# Fitting a nanobody to the acidic face of a thioredoxin domain protein

A surface rich in carboxylates is comfortable in water. To cover it, a binder must make up for the water it displaces with well-placed charges, hydrogen bonds and close packing. The site on this thioredoxin domain protein poses that problem across an acidic helix, a neighbouring strand and nearby loops. The binder is a nanobody of 123 residues.

Target sequence: MTVRLLDFHADWCGPCKTQDPILEEIQEDLGDAFELQKVNVDEEQDVANQYQVRSLPTLIIENDEGVVDRFVGVTQREDIEAALSEAGA

Starting nanobody sequence: QVQLVESGGALVQPGGSLRLSCAASGFTVSDWRMRWYRQAPGKEREWVAGIREFDGKTKYEDSVKGRFTISRDDARNTVYLQMNSLKPEDTAVYYCAAREPVYYPDGPSQSYWGQGTQVTVSS

In silico complex, binder last:
Amino acid sequence: MTVRLLDFHADWCGPCKTQDPILEEIQEDLGDAFELQKVNVDEEQDVANQYQVRSLPTLIIENDEGVVDRFVGVTQREDIEAALSEAGA
Amino acid sequence: QVQLVESGGALVQPGGSLRLSCAASGFTVSDWRMRWYRQAPGKEREWVAGIREFDGKTKYEDSVKGRFTISRDDARNTVYLQMNSLKPEDTAVYYCAAREPVYYPDGPSQSYWGQGTQVTVSS
């Protein structure tokens, strides 16, 4: 089961800067268990549209079966880890 | 006002069973993502089980799969965790958590937590 965390962000997004260190800690501790994919919405508008991302930051956790969970706004580690676990990480 | 109240925690012997309840108010449990977590002494809180909004698809952490069952009762607006074949390593404070799913978001996601209920598995 391939588990991916998609982090939708932009340079102008202040709250995204608060989200970054939280994701870095998760990746340091659990990085073998999932793939972090950072998506800059100004550079990859087609990907943001595909996932219907309308607000930043947005985190999407998915696996081979599809989207497992979605978060809008700065999201704390416990919620992200629960969704990663639900996805198979 | 969203509230979650856990109950049912107790001291049990290994191999025993318990059912935890999470009574919810301020929202409808079938419309939200509901999860159970646990926190053992000296450890970080960890996810145990979840039930997906609307269709009720359930997922479990590997060490509880086959022993624990999450369910919900819409008439009582309550989520349950049936715990069978309990082991000393299941000893923890168990927390219910709720989060409104984000479909067309205009605001940040927020999780709500109960106060926890203690489960102790020991001879």

All structures and binding effects here are computed rather than measured, so read each outcome as a prediction. Numbering runs sequentially along each chain and follows no antibody scheme.

In the starting model, binder Arg33 and Arg35 in CDR1 form salt bridges with target Asp69 and Glu86. The binder's framework residues Tyr37, Arg45 and Trp47 lie against the target helix, while CDR3 follows the strand around target Arg70, Phe71 and Val72. Each candidate mutates the binder and is compared with the parent sequence, meaning the best design up to that point.

## CDR1 and CDR2 beside the helix, CDR3 along the strand

Is Gly50Arg + Ser109Thr likely to be harmful to binding?

Prediction: Yes, likely very harmful. In the parent, Gly50 of CDR2 just grazes target Glu86, and Ser109 of CDR3 hydrogen bonds to the backbone of target Val72 through both its own backbone and its hydroxyl. The candidate has no reliable bound structure. Arginine might seem a natural partner for glutamate, but there may be no room for it here. Threonine keeps a hydroxyl while adding a methyl branch, and either mutation could be responsible.

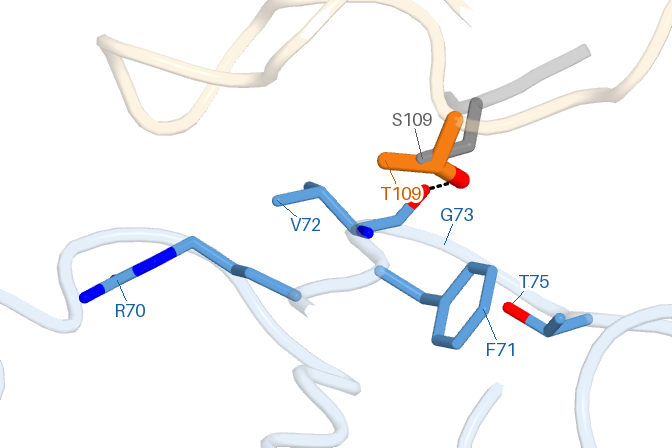
Ser109Thr beside target Arg70, Phe71 and Val72, with the old side chain in gray, the new one in orange and target residues in blue. Only one of the repeated predictions is pictured each time, with dashes for its possible hydrogen bonds; only those that persist from model to model count as bonds in the text.

What outcome would you predict for Gly50Asp + Ser109Val on complex formation with the target?

Prediction: Complex formation is expected to be strongly disfavoured. The model cannot place this binder with confidence. Aspartate would bring a negative charge near target Glu86, and valine lacks the hydroxyl that bonds to the backbone of target Val72. Both are plausible costs, and the pair does not separate them.

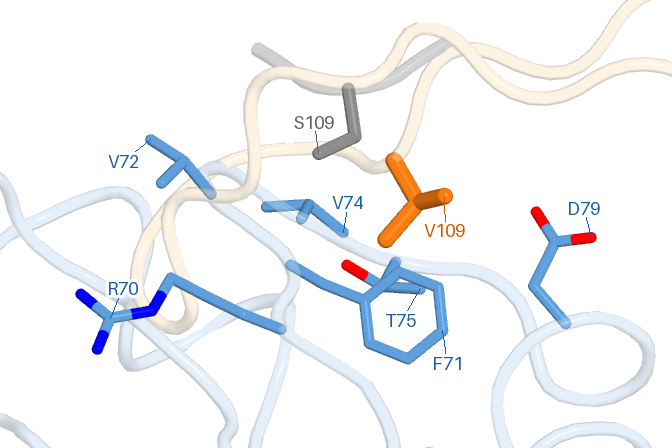
Ser109Val laid onto the parent's pose, near target Phe71, Val72 and Asp79.

How would you describe the impact of Gly50His + Asp106Gln on binding?

Prediction: Strongly negative, most likely. Binder Asp106 in CDR3 has no lasting contact with the target, Gly50 only brushes target Glu86, and the candidate yields no dependable complex. Crowding at position 50 would fit arginine, aspartate and histidine alike, although each arrives with a second mutation.

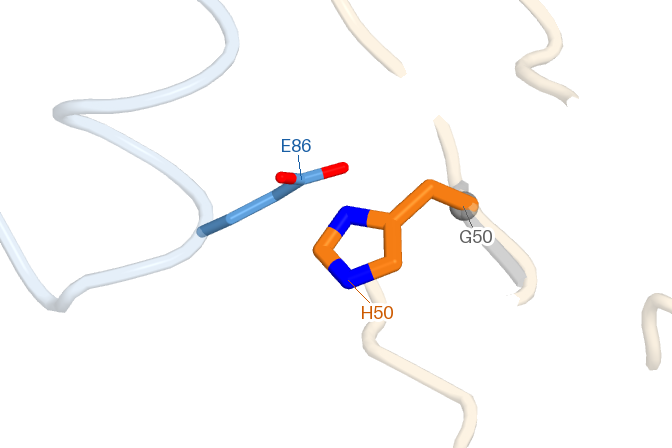
Gly50His laid onto the parent's pose, next to target Glu86.

Is Arg35Ser likely to be harmful to binding?

Prediction: Yes, likely harmful by a wide margin. Binder Arg35 forms salt bridges with target Asp69 and Glu86 and rests against target Ala82 and Glu86, linking strand to helix. With serine, no convincing binding mode remains. This lone mutation isolates the position, and the probable reason is that a short, neutral side chain can neither reach those carboxylates nor balance their charge.

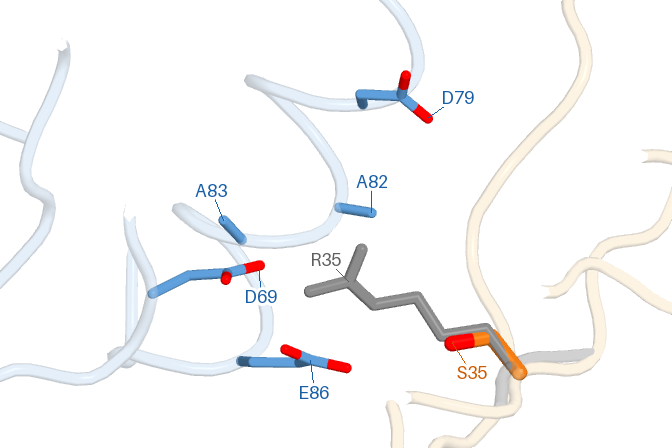
Arg35Ser laid onto the parent's pose, among target Asp69, Ala82 and Glu86.

What would you expect Ser109Leu to do to complex formation?

Prediction: Complex formation is predicted to be heavily disfavoured. Binder Ser109 sits close against the backbone of target Val72, and the leucine variant finds no trustworthy placement. Leucine has no hydroxyl to offer, and its bulk may also hold the backbones too far apart to bond.

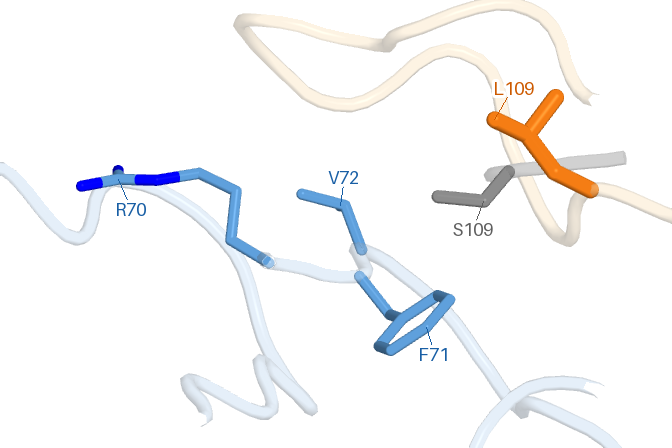
Ser109Leu with target Arg70, Phe71 and Val72.

How would you describe the effect of Arg99His on binding?

Prediction: Very negative, most likely. Arg99 in the binder's CDR3 pairs with the charge of target Asp69, hydrogen bonds to the backbone of target Arg70 and lies against target Phe71. The candidate's bound arrangement is uncertain. Histidine is shorter and mostly uncharged at neutral pH, so it probably cannot combine these roles.

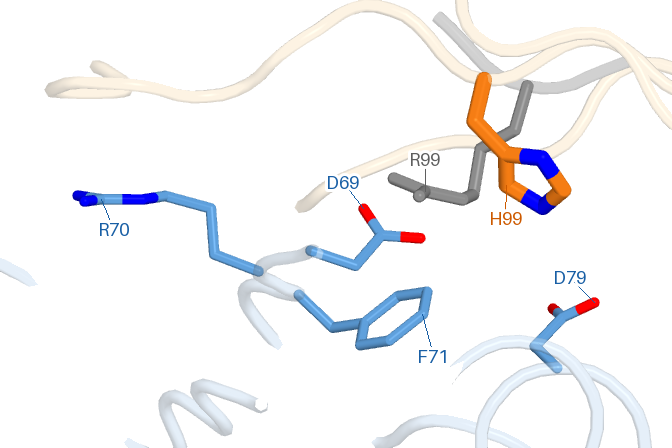
Arg99His with target Asp69, Arg70, Phe71 and Asp79.

## CDR3 and CDR1 around the target strand and Asp79

Is Val102Ala + Gly107Arg likely to harm binding?

Prediction: No, likely beneficial. In CDR3, Val102 only skims target Arg70 and Val72, whereas the smaller Ala102 settles against target Arg70. Binder position 107 stays in marginal contact with target Val72 as either glycine or arginine. Trimming the valine may let the loop approach the strand, and an extra positive charge may suit an acidic target, but neither mutation can be credited alone. Both enter the parent sequence.

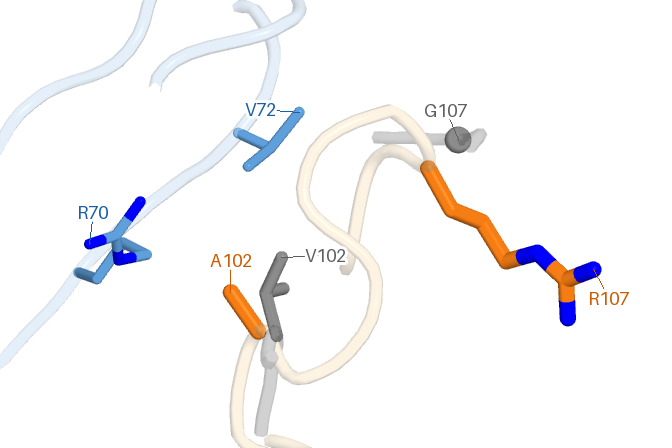
Val102Ala + Gly107Arg with target Arg70 and Val72.

What outcome would you predict for Ser111Thr on complex formation?

Prediction: Complex formation is predicted to be favoured. Serine and threonine at this CDR3 position both hydrogen bond to target Asp79, so the contacts do not explain the gain. Threonine's methyl branch may help hold the hydroxyl in a useful orientation. Thr111 is carried forward.

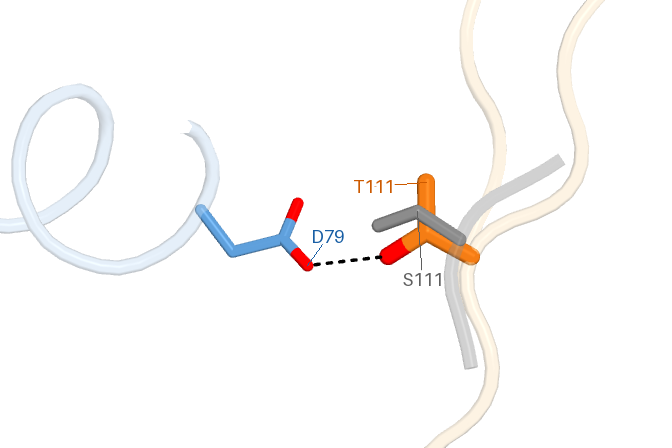
Ser111Thr beside target Asp79.

How would you describe the impact of Arg33Ser + Ala102Tyr on binding?

Prediction: Sharply negative, most likely. In the parent, Arg33 bonds to the backbone of target Val68 and forms salt bridges with target Asp69 and Glu86, while binder Ala102 rests on target Arg70. No reliable complex emerges for the candidate. Serine gives up charge and reach, and tyrosine may be too large for the space beside the strand, so either could account for the loss.

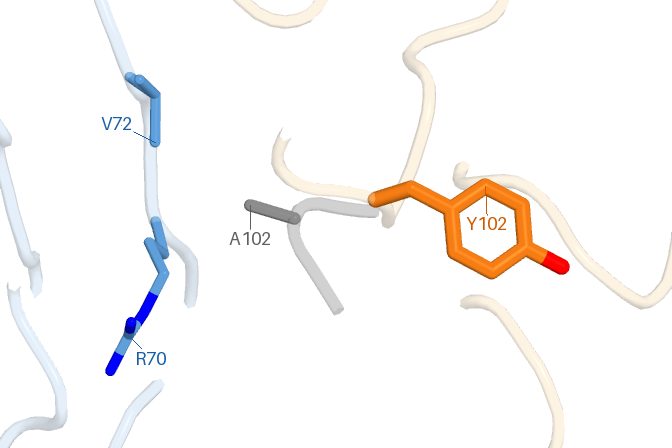
Ala102Tyr laid onto the parent's pose, near target Arg70 and Val72.

Is Arg99Glu + Thr111Tyr likely to be harmful to binding?

Prediction: Yes, likely severely harmful. The model gives no dependable placement. Glutamate would face target Asp69 with a like charge where the parent has a salt bridge. Tyrosine retains a hydroxyl but carries it on a long ring, probably beyond the spot from which threonine bonds to target Asp79.

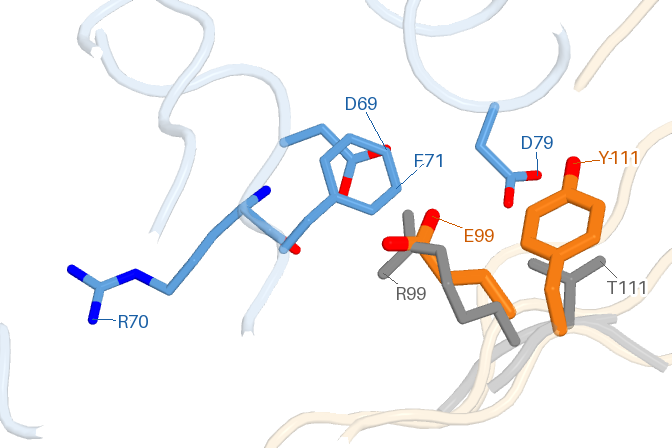
Arg99Glu + Thr111Tyr laid onto the parent's pose, with target Asp69, Phe71 and Asp79.

What would you expect Asp31Ile + Pro105Gly to do to complex formation?

Prediction: Complex formation is expected to be favoured. Binder position 31 in CDR1 makes no persistent target contact before or after. In the current parent, Pro105 leans on target Arg54 and makes a backbone hydrogen bond with target Ser55. Glycine only brushes those residues and target Val72, but the neighbouring binder Tyr104 gains packing against target Gln52.

A more flexible loop may allow that tyrosine to settle, and removing an aspartate may ease long-range repulsion from the acidic surface. Their separate contributions are unknown, and both mutations join the parent sequence.

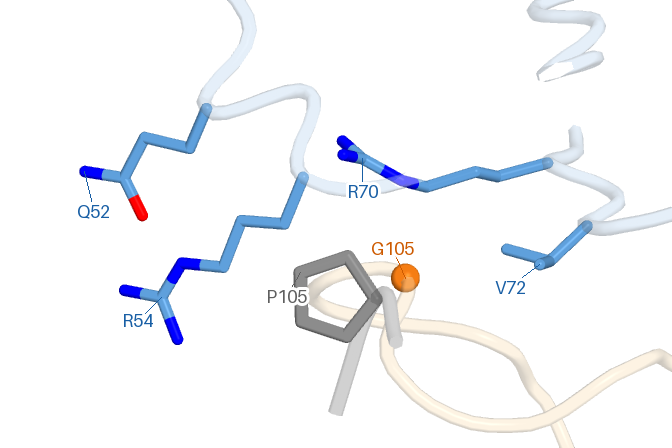
Pro105Gly with target Gln52, Arg54, Arg70 and Val72.

How would you describe the effect of Arg99Gly + Thr111Ile on binding?

Prediction: Strongly negative, most likely. Glycine removes the whole side chain that engages target Asp69, Arg70 and Phe71. Isoleucine keeps threonine's branching but cannot donate its hydrogen bond to target Asp79. The candidate has no credible bound structure, plausibly because these target carboxylates lose polar partners.

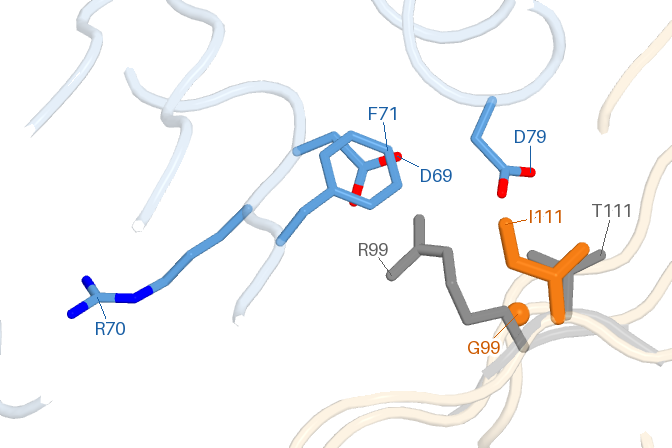
Arg99Gly + Thr111Ile laid onto the parent's pose, with target Asp69, Phe71 and Asp79.

## The rim near target Glu86 and the centre of the site

Is Lys59Val + Arg107Trp likely to harm binding?

Prediction: Yes, likely harmful. Valine in CDR2 lies against target Glu86 as lysine does, tryptophan remains at the fringe of target Val72, and binder Asp106 gains packing against target Arg54. These contacts do not account for the decline. Exchanging two positive residues for hydrophobic ones may be costly beside an acidic surface. The parent sequence is unchanged.

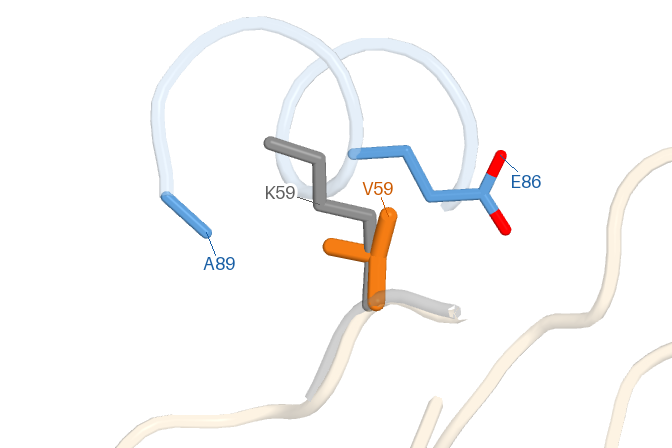
Lys59Val with target Glu86 and Ala89.

What outcome would you predict for complex formation when Arg99His is made in the current parent?

Prediction: Complex formation is again predicted to be strongly disfavoured. This time the contacts can be read. Histidine loses the salt bridge to target Asp69 and the bond to the backbone of target Arg70, and it hardly reaches target Phe71. Binder Ser109 also stops packing against target Phe71, as does binder Trp113 against target Glu78. New packing between binder Thr111 and target Asp79 does not compensate, which suggests that arginine helps seat the surrounding interface as well.

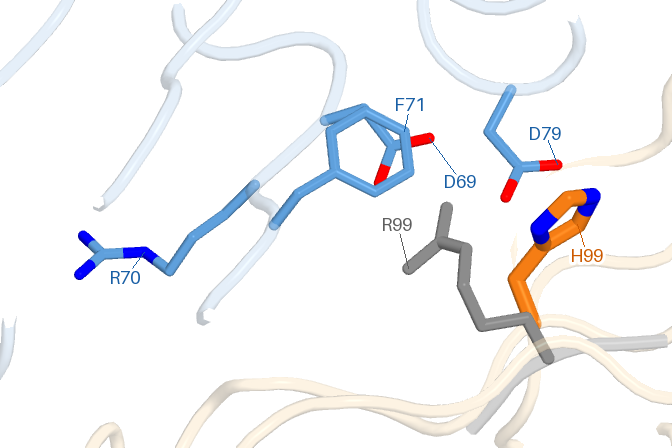
Arg99His beside target Asp69, Arg70, Phe71 and Asp79.

How would you describe the impact of Tyr103Trp + Thr111Met on binding?

Prediction: Very negative, most likely. Binder Tyr103 makes a backbone hydrogen bond with target Arg70, whereas tryptophan holds no steady contact. Methionine touches target Asp79 but loses threonine's hydrogen bond. Covering a carboxylate without giving it a donor is usually costly, and the larger ring may displace the loop, so both mutations could contribute.

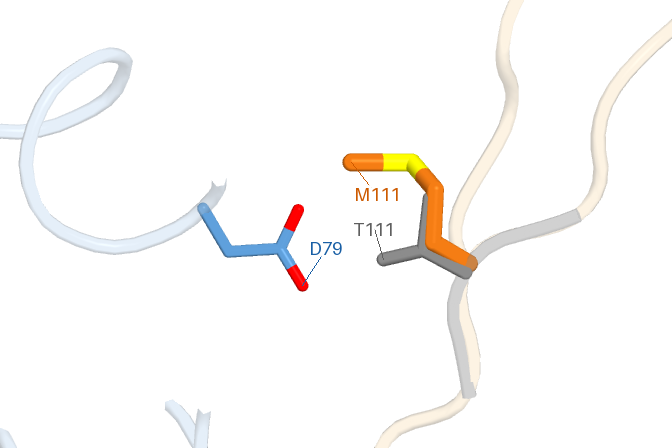
Thr111Met beside target Asp79.

Is Arg35His + Arg99Trp likely to be harmful to binding?

Prediction: Yes, likely very harmful. Both binder arginines form salt bridges with target Asp69, and Arg35 also pairs with target Glu86. With aromatic rings in their place, the binder cannot be positioned reliably. Rings offer packing surface, but apparently no substitute for arginine's charge and reach.

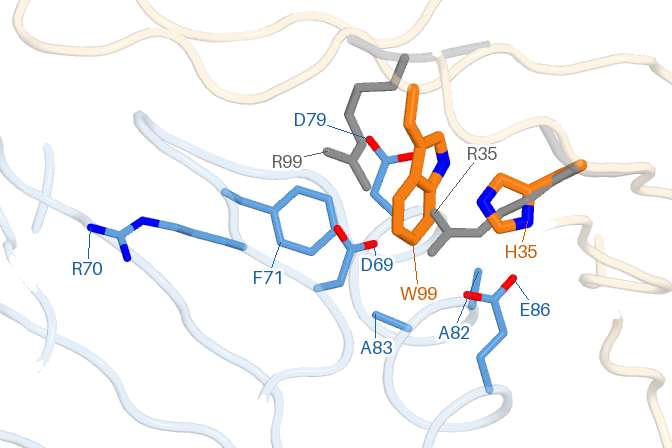
Arg35His + Arg99Trp laid onto the parent's pose, among target Asp69, Phe71, Ala82 and Glu86.

## The CDR3 tip and the CDR2 edge

What would you expect Tyr104Leu + Ser109Leu to do to complex formation?

Prediction: Complex formation is predicted to be disfavoured. Binder Leu104 keeps the contact with target Gln52. Leu109, however, gives up serine's hydrogen bonds to target Val72 and its packing against target Phe71, resting on target Arg70 instead.

The whole binder shifts. Its Ala102 moves from target Arg70 to Asp69, its Arg35 loses packing against target Ala82, and its Trp47 no longer hydrogen bonds to target Glu86. Binder Arg52 gains a salt bridge with target Glu65, but binder Glu44 approaches the like charge of target Glu78. Given the earlier result for Ser109Leu alone, disruption along the strand is the likelier cause.

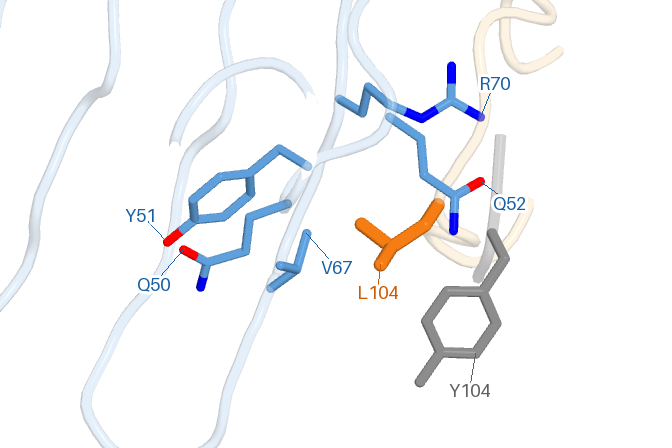
Tyr104Leu near target Tyr51, Gln52 and Arg70, with the parent binder laid onto the new pose.

How would you describe the impact of Lys59Ser + Arg107Val on binding?

Prediction: Negligible, most likely. Serine still meets target Glu86 and valine still grazes target Val72, although binder Arg35 loses its packing against target Glu86. Both positive charges can apparently be spared, so charge loss alone is a poor explanation for the Lys59Val + Arg107Trp result. With no clear gain, the parent is retained.

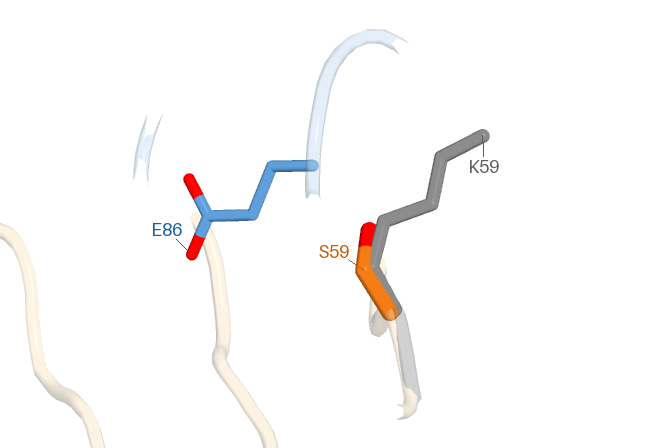
Lys59Ser beside target Glu86.

Is Lys59Asn + Pro108Val likely to be harmful to binding?

Prediction: No, likely neutral. Asparagine preserves the contact with target Glu86, while binder Arg35 again loses its packing there. Binder Pro108 lightly touches target Val72, and valine adds only a glancing contact with target Gly73. Both positions seem to allow some variation, and neither mutation is carried forward.

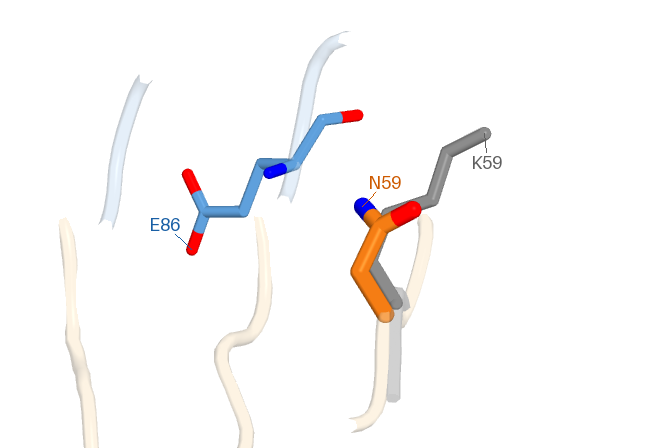
Lys59Asn beside target Glu86.

## The whole interface

The best design in the series carries Asp31Ile + Val102Ala + Pro105Gly + Gly107Arg + Ser111Thr. It is predicted to bind far better than the starting nanobody, and its interface is modelled with confidence.

Final nanobody sequence: QVQLVESGGALVQPGGSLRLSCAASGFTVSIWRMRWYRQAPGKEREWVAGIREFDGKTKYEDSVKGRFTISRDDARNTVYLQMNSLKPEDTAVYYCAAREPAYYGDRPSQTYWGQGTQVTVSS

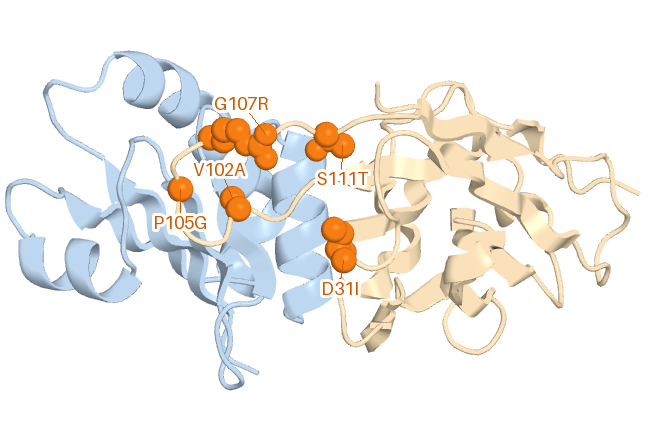
The whole final complex, with the target in pale blue, the binder in pale orange and the side chains that differ from the start as orange spheres.

The predictions favour a binder that meets target Asp69 and Glu86 with long, positive side chains. Single mutations support binder Arg35 and Arg99 directly, while the case for Arg33 rests on its contacts and a paired mutation. Around this centre, binder Tyr37, Arg45, Trp47 and Trp113 cover the helix, and binder Lys57 pairs with target Glu65, though no candidate tests these positions.

Along CDR3, the models favour small hydroxyl side chains: Ser109 against the backbone of target Val72, and threonine ahead of serine at 111 against target Asp79. Binder Ala102 and Gly105 suggest that compact residues suit the loop, with the caution that each comes with a partner mutation. Binder positions 59, 107 and 108 allow some variety, though valine at 59 together with tryptophan at 107 is predicted to weaken binding.

The predictions argue against replacing the central arginines, putting a hydrophobic side chain at binder position 109 or 111 and, less certainly, adding any side chain at Gly50. They favour a binder that gives the target's carboxylates charged or hydrogen-bonding partners and leaves CDR3 room to lie close along the strand.